# Changing a minibinder against an AFG1/ZapE family ATPase

A tyrosine projects from a helix beside the edge of a β-sheet, marking one end of the site studied here. The target is an AFG1/ZapE family ATPase from Pseudomonadota, possibly a single domain of it, and the binder is a 94-residue minibinder. Every structure and every shift in binding described here is computed, not measured.

Target sequence: HFKVKGHNVVVPRAARHVARFGFADLCSKPLGALDYAAIISRYQTIFIDDVPILDYARRNEAKRFIILIDILYDHHVHVVISAAASPDKL

Starting binder: QEILARVNENANAVAILTEDDLIVERRDDRGRPVRAVVQREDRDDGRPVYRVERYRFVDGRWVLVSERIAPRTATVIIWLVPDGSLIPVIIERN

This is the structural model for those sequences.
């Protein structure tokens, strides 16, 4: 049993192949599919924090997020996302 | 079995990753434990799949709320939403 009370713990190690990113780290910068592939190719599980509601004002970030998800799919990477709303309301 | 815990501070959640399994646990907006489990499984015919389960802790027991089988080619995304729920999304290509 692990004690879990009120706080998130990130334990990134090479043997675990887990990485954690903020949404802005990946989608608020001019990154593309090759960048995402290079970043995620070494991991089996990715955590993405703070995904906002992706309205028209964030249309470029939304496009990058879609590309990111596509690349994660191609690499068979599990994803854990914290978001501002359920996925059908983004 | 090696247990890797990953906790999202904003969602007050714990993630446990073994070699092939992912378990994400948090508390809902009423403080009750909820859990999503992604497991690798071989079907009776030997076909590898993911079994994606959601649980809620009720009266001292884990109660299965939902279950879905996905091919091993699918991508499973666990969403941590502000109301405290865990929403598994399964992405498949034909």

In the starting model, binder Val76, Ile78 and Leu80 form backbone hydrogen bonds with target Val79, Ile81 and Ala83, extending the target's sheet. Binder Trp79 lies among hydrophobic side chains, while binder Thr75, Ile91 and Arg93 surround target Tyr73. Each round is compared with the reference, the best design so far.

## Round 1: W79I+R93H

The W79I+R93H variant is predicted to bind far less strongly than the reference. Binder Trp79 normally rests against target Phe65, Ile81, Ala83, Pro87 and Leu90, and binder Arg93 forms salt bridges with target Asp70 and Asp74. Isoleucine offers less surface, and histidine is shorter and mostly uncharged, so either change could be responsible. The variant cannot be placed reliably, leaving its contacts unknown.

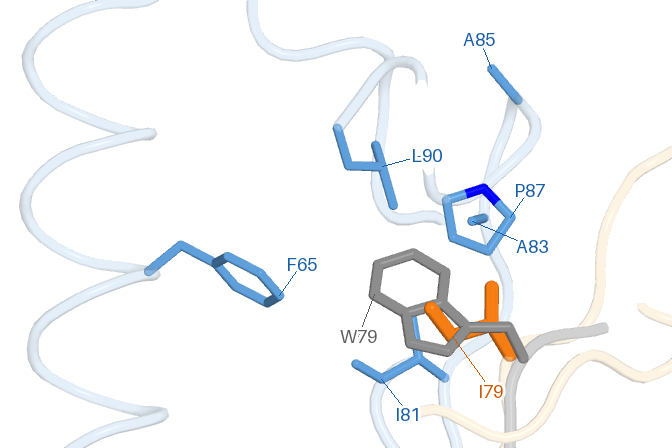
W79I beside target Phe65, Ile81, Pro87 and Leu90, with the old side chain gray, the new one orange and target residues blue. These views use one predicted model apiece and draw its polar contacts as dashes; the text follows the consensus of the predictions, so the two can differ.

## Round 2: V7H+I78Y

V7H+I78Y is predicted to be detrimental to binding, relative to the reference. Binder His7 meets target Arg20 and Phe47, and binder Tyr78 keeps the strand pairing while reaching target Val80. However, the binder shifts, losing hydrogen bonds to target Asp49 and Asp50 and a contact with target His78. The added bulk may disturb the wider fit.

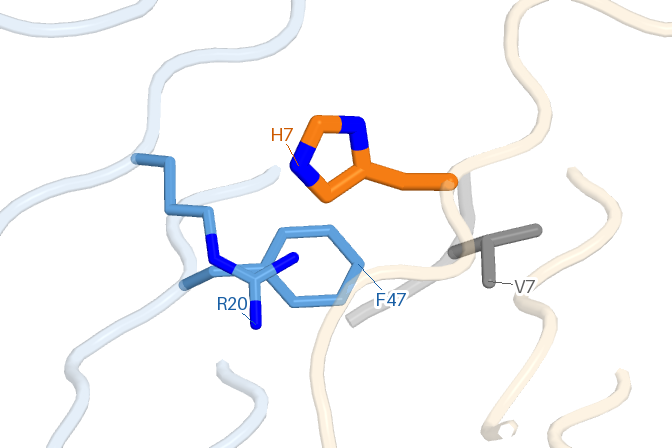
V7H near target Arg20 and Phe47, with the old binder laid onto the new pose.

## Round 3: L4H+I87A

L4H+I87A is unfavorable for predicted binding. Binder Leu4 covers target Val18 and binder Ile87 covers target Pro87, whereas neither replacement holds a contact. The pose moves, and binder Leu80 loses its backbone hydrogen bond to target Ala83. Lost hydrophobic contact and frayed strand pairing are both plausible causes.

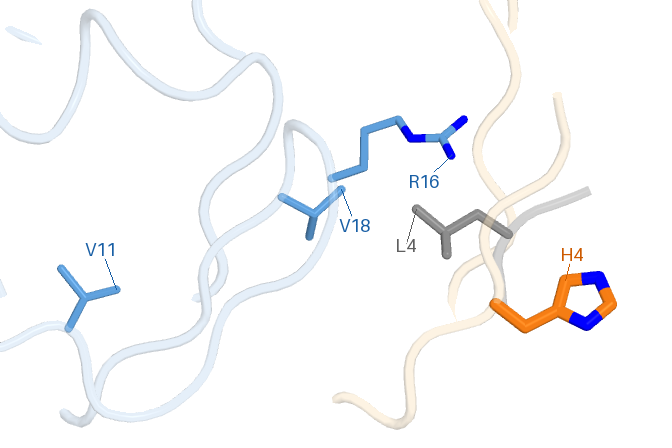
L4H near target Val11, Arg16 and Val18.

## Round 4: A13Y+V81A

With A13Y+V81A, the modelled binder performs much like the reference. Binder Tyr13 gains contact with target Phe47 and Val80 and a hydrogen bond to target Asp49. Shortening binder Val81 gives up packing against target Ala85 and Ser86, and in the shifted pose binder Asn8 and Asn10 release target Asp49 and Asp50. Gains and losses may cancel.

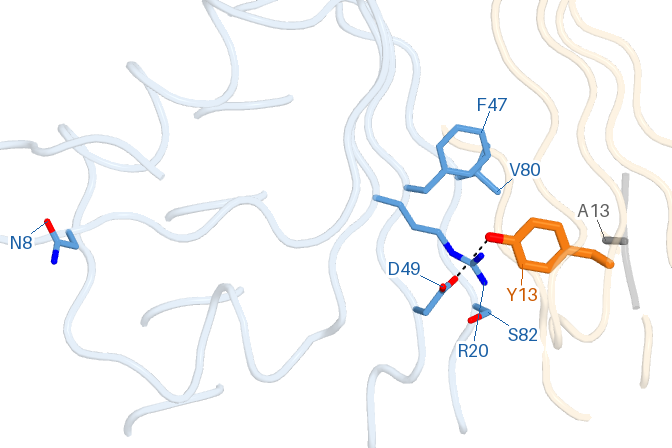
A13Y near target Phe47, Asp49, Val80 and Ser82.

## Round 5: R6P+I16T

The R6P+I16T variant is expected to bind about as strongly as the reference. Binder Arg6 lies against target Phe47 but also near the like charge of target Arg20. Proline removes both the charge and the packing, perhaps an even trade. Binder position 16 makes no lasting contact in either form.

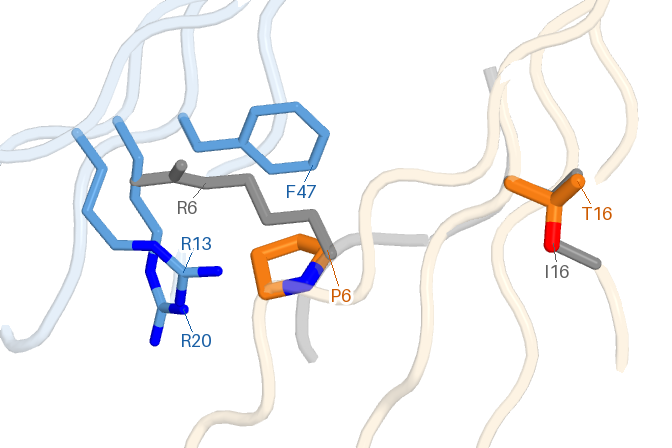
R6P+I16T with target Arg13, Arg20 and Phe47, the old binder laid onto the new pose.

## Round 6: N12T+W79F

N12T+W79F is likely neutral for binding, by the prediction. Binder Phe79 loses target Phe65 but retains target Ile81, Ala83, Pro87 and Leu90, suggesting that a smaller aromatic ring can do most of tryptophan's work. Binder position 12 stays out of contact. The pose shifts, dropping the hydrogen bonds to target Asp49 and Asp50 and adding one to target Tyr73.

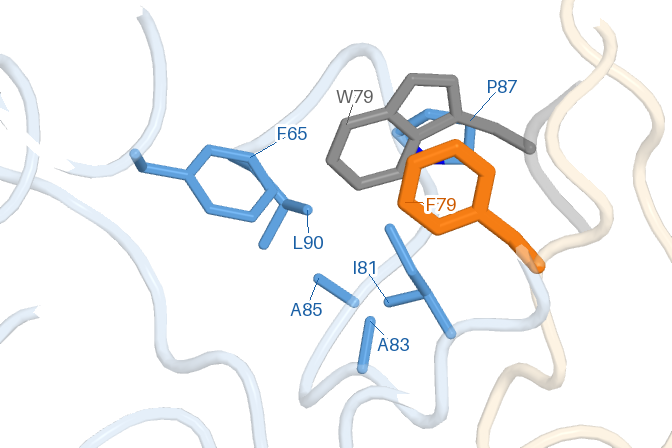
W79F among target Phe65, Ile81, Ala83, Pro87 and Leu90.

## Round 7: L4F+A13M+V14A

L4F+A13M+V14A is neutral for computed binding. Binder Phe4 leaves target Val18 and only grazes target Arg13, while binder position 14 remains uninvolved. Binder Met13 reaches target Phe47 and Val80, but binder Leu80 loses that same valine, and the bonds to target Asp49 and Asp50 disappear. As in round 4, a larger residue 13 seems to exchange one set of contacts for another.

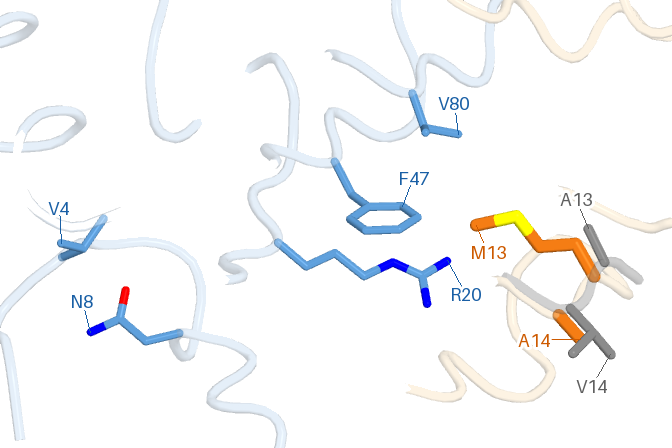
A13M+V14A near target Arg20, Phe47 and Val80.

## Round 8: L4D

With L4D, the binder is predicted to match the reference. Binder Asp4 lets go of target Val18, and binder Leu17 takes up contact with it, which may compensate. Leu4 thus appears dispensable. This casts suspicion on I87A in round 3, although histidine need not behave like aspartate.

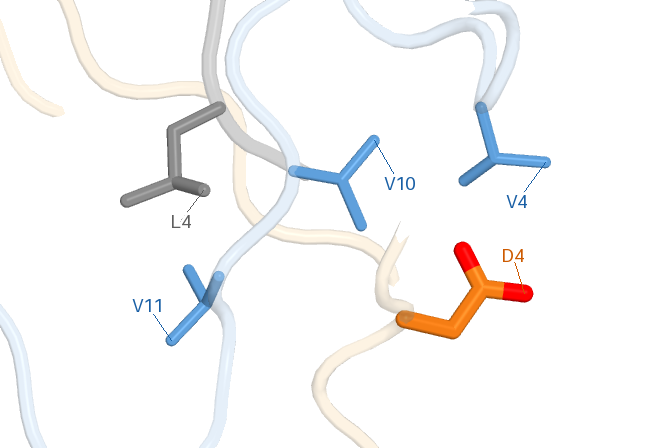
L4D with target Val4, Val10 and Val11, the old binder laid onto the new pose.

## Round 9: R6F+L17Y+P82I

The R6F+L17Y+P82I variant is computed to bind far less strongly than the reference. Beforehand, binder Arg6 contacts target Phe47, binder Leu17 skims target Val18 and Thr45, and binder Pro82 meets target Ala84. The variant yields no trustworthy arrangement, so contacts cannot explain the result. Crowding by the new rings or a loosened loop are possibilities.

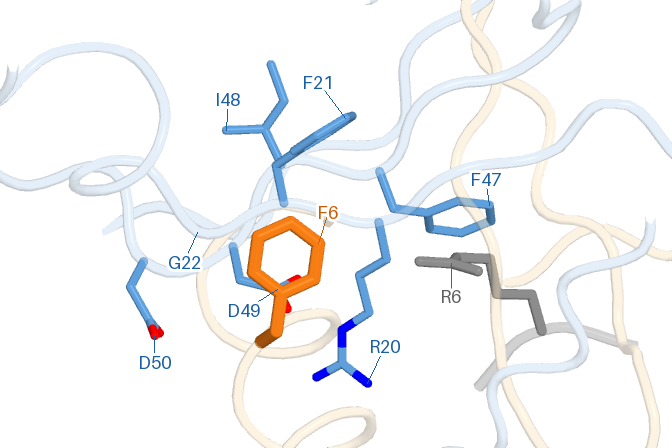
R6F near target Arg20, Phe47 and Asp49, with the variant laid onto the earlier design's pose.

## Round 10: L17E+I78L

Relative to the reference, L17E+I78L is expected to be neutral for binding. Binder Glu17 lies along target Val18 and hydrogen-bonds to target Thr45, a gain perhaps offset by partly burying a charge. Binder Leu78 preserves the bonds to target Val79 and Ile81, which involve only its backbone. The starting design remains the reference.

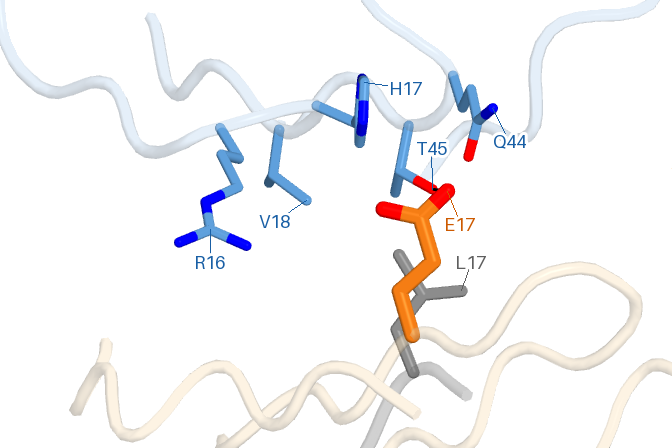
L17E near target Arg16, Val18, Gln44 and Thr45.

## Round 11: V24L+I91L

V24L+I91L is favorable for predicted binding. Binder Leu24 settles against target Val80, which the shorter valine scarcely reaches, and binder Leu91 keeps the contact with target Tyr73. Binder Val38 and Thr75 gain target His78 and Val77, respectively, while the bonds to target Asp49 and Asp50 are lost. Fuller hydrophobic coverage probably helps, though neither change is isolated. Both carry forward in the new reference.

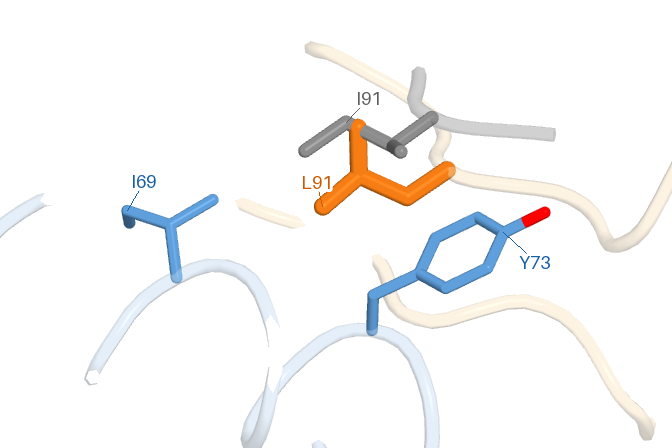
I91L beside target Ile69 and Tyr73.

## Round 12: L80R

With L80R, the modelled binder falls far below the reference. Binder Leu80 fits against target Val80, Ile81 and Ser82, and its backbone pairs with target Ile81 and Ala83. No dependable complex emerges with arginine. A long, charged side chain is presumably hard to accommodate in this closely packed stretch.

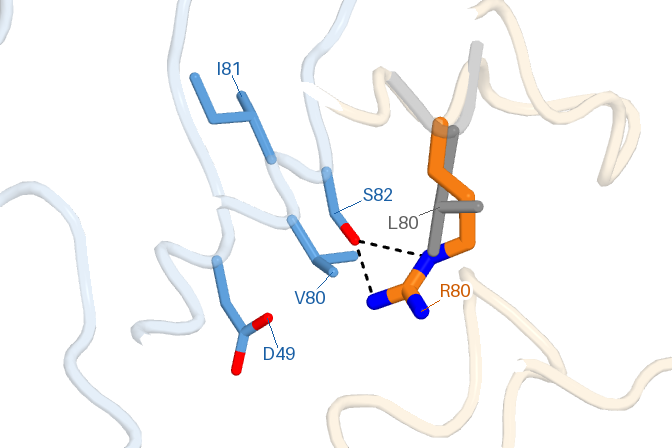
L80R near target Asp49, Val80, Ile81 and Ser82.

## Round 13: R6E

The R6E variant is predicted to bind more strongly than the reference. Binder Arg6 by now only brushes target Arg20, whereas Glu6 forms salt bridges with target Arg13 and Arg20 and lies against target Phe47. Since the proline variant of round 5 is neutral, the benefit probably comes from adding an opposite charge more than from removing a like one. R6E joins the reference.

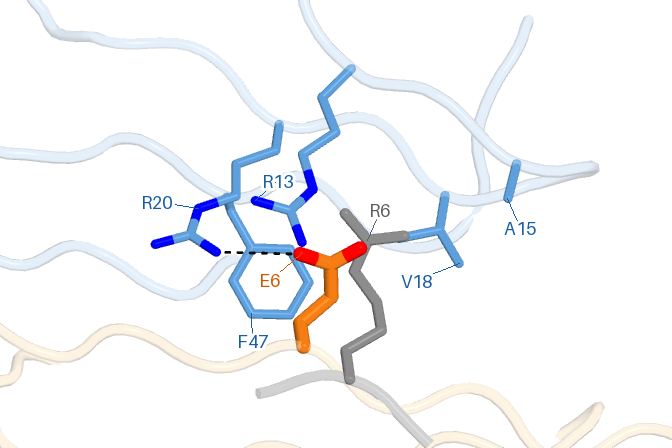
R6E among target Arg13, Arg20 and Phe47.

## Round 14: L4F

L4F is computed to be neutral for binding, relative to the reference. Binder position 4 trades target Val18 for target Ala15, one small hydrophobic contact for another. This agrees with the tolerance seen in rounds 7 and 8, and leucine stays.

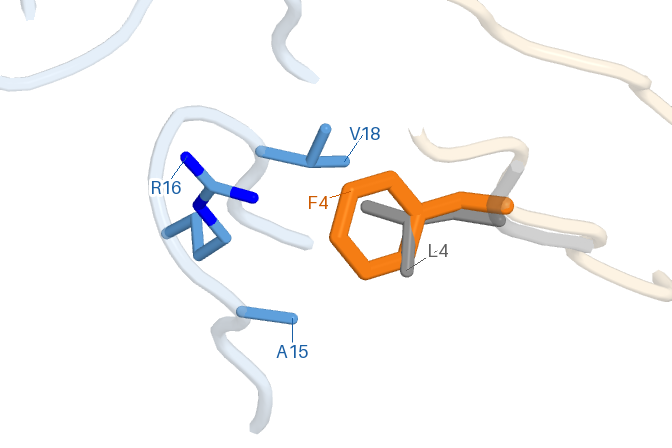
L4F near target Ala15, Arg16 and Val18.

## Round 15: I3V+Y50N+E53T

I3V+Y50N+E53T is favorable for modelled binding. Binder Asn50 hydrogen-bonds to target His78, replacing tyrosine's packing there. Elsewhere, binder Asn8 bonds to target Ser82 and binder Leu22 reaches target Val80. Binder positions 3 and 53 have no stable target contact, so Y50N is the most direct candidate, but the others may act through the binder's fold. All three carry forward.

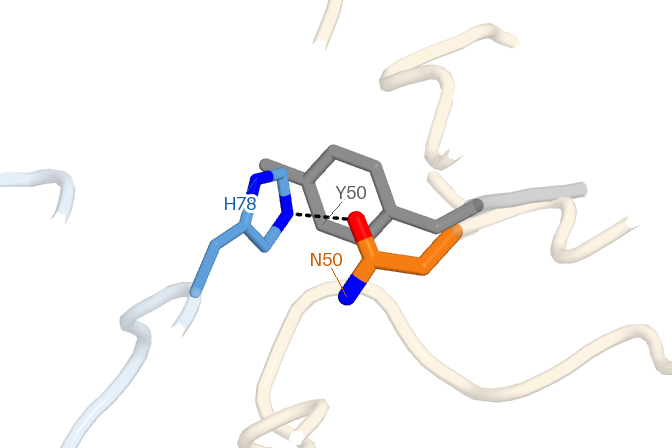
Y50N beside target His78.

## Round 16: T53E+L80V+L91V

With T53E+L80V+L91V, the binder is predicted to underperform the reference. Binder Val80 preserves the strand pairing but loses target Val80, and binder Val91 keeps target Tyr73 but loses target Leu72. Salt bridges to target Arg13 and Arg16 also vanish, while the restored binder Glu53 stays out of contact. The shorter side chains may underfill the interface, despite new contacts around target Tyr73. The reference stands.

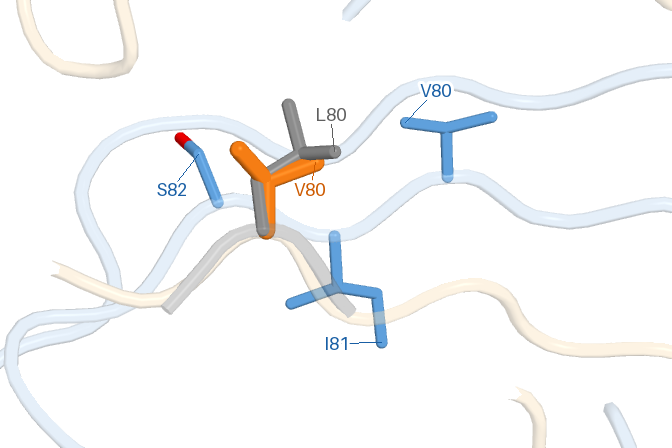
L80V beside target Val80, Ile81 and Ser82.

## The resulting design

The best design is that of round 15, carrying I3V+R6E+V24L+Y50N+E53T+I91L. It is predicted to bind far better than the start, and its interface is modelled with confidence.

Final binder: QEVLAEVNENANAVAILTEDDLILERRDDRGRPVRAVVQREDRDDGRPVNRVTRYRFVDGRWVLVSERIAPRTATVIIWLVPDGSLIPVILERN

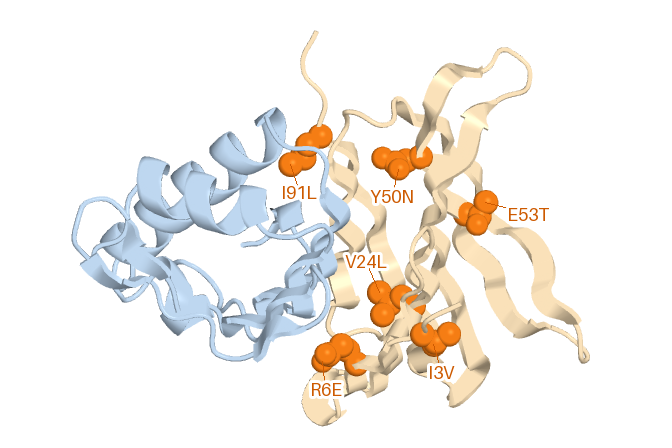
The whole final complex, with the target pale blue, the binder pale orange and side chains that differ from the start as orange spheres.

## What this target wants from a binder

The predictions favor a strand, binder residues 76 to 80, paired with the target's sheet edge from Val77 to Ala83. They favor an aromatic ring at binder position 79, facing target Ile81, Pro87 and Leu90, and leucine at binder position 80. Leucines at binder positions 24 and 91, favored as a pair, cover target Val80 and the helix at Leu72 and Tyr73.

Around this core, the models prefer complementary polar groups. The clearest case is glutamate at binder position 6, facing target Arg13 and Arg20. Binder Arg93 opposite target Asp70 and Asp74, and binder Asn50 beside target His78, have support only from combined changes. Binder position 4 is fairly tolerant, and hydrogen bonds to target Asp49 and Asp50 appear expendable.

The predictions argue most directly against arginine at binder position 80. They also disfavor shortening binder positions 80 and 91 together, as in T53E+L80V+L91V, along with V7H+I78Y, L4H+I87A and especially W79I+R93H and R6F+L17Y+P82I, although each change's share in those losses remains unresolved.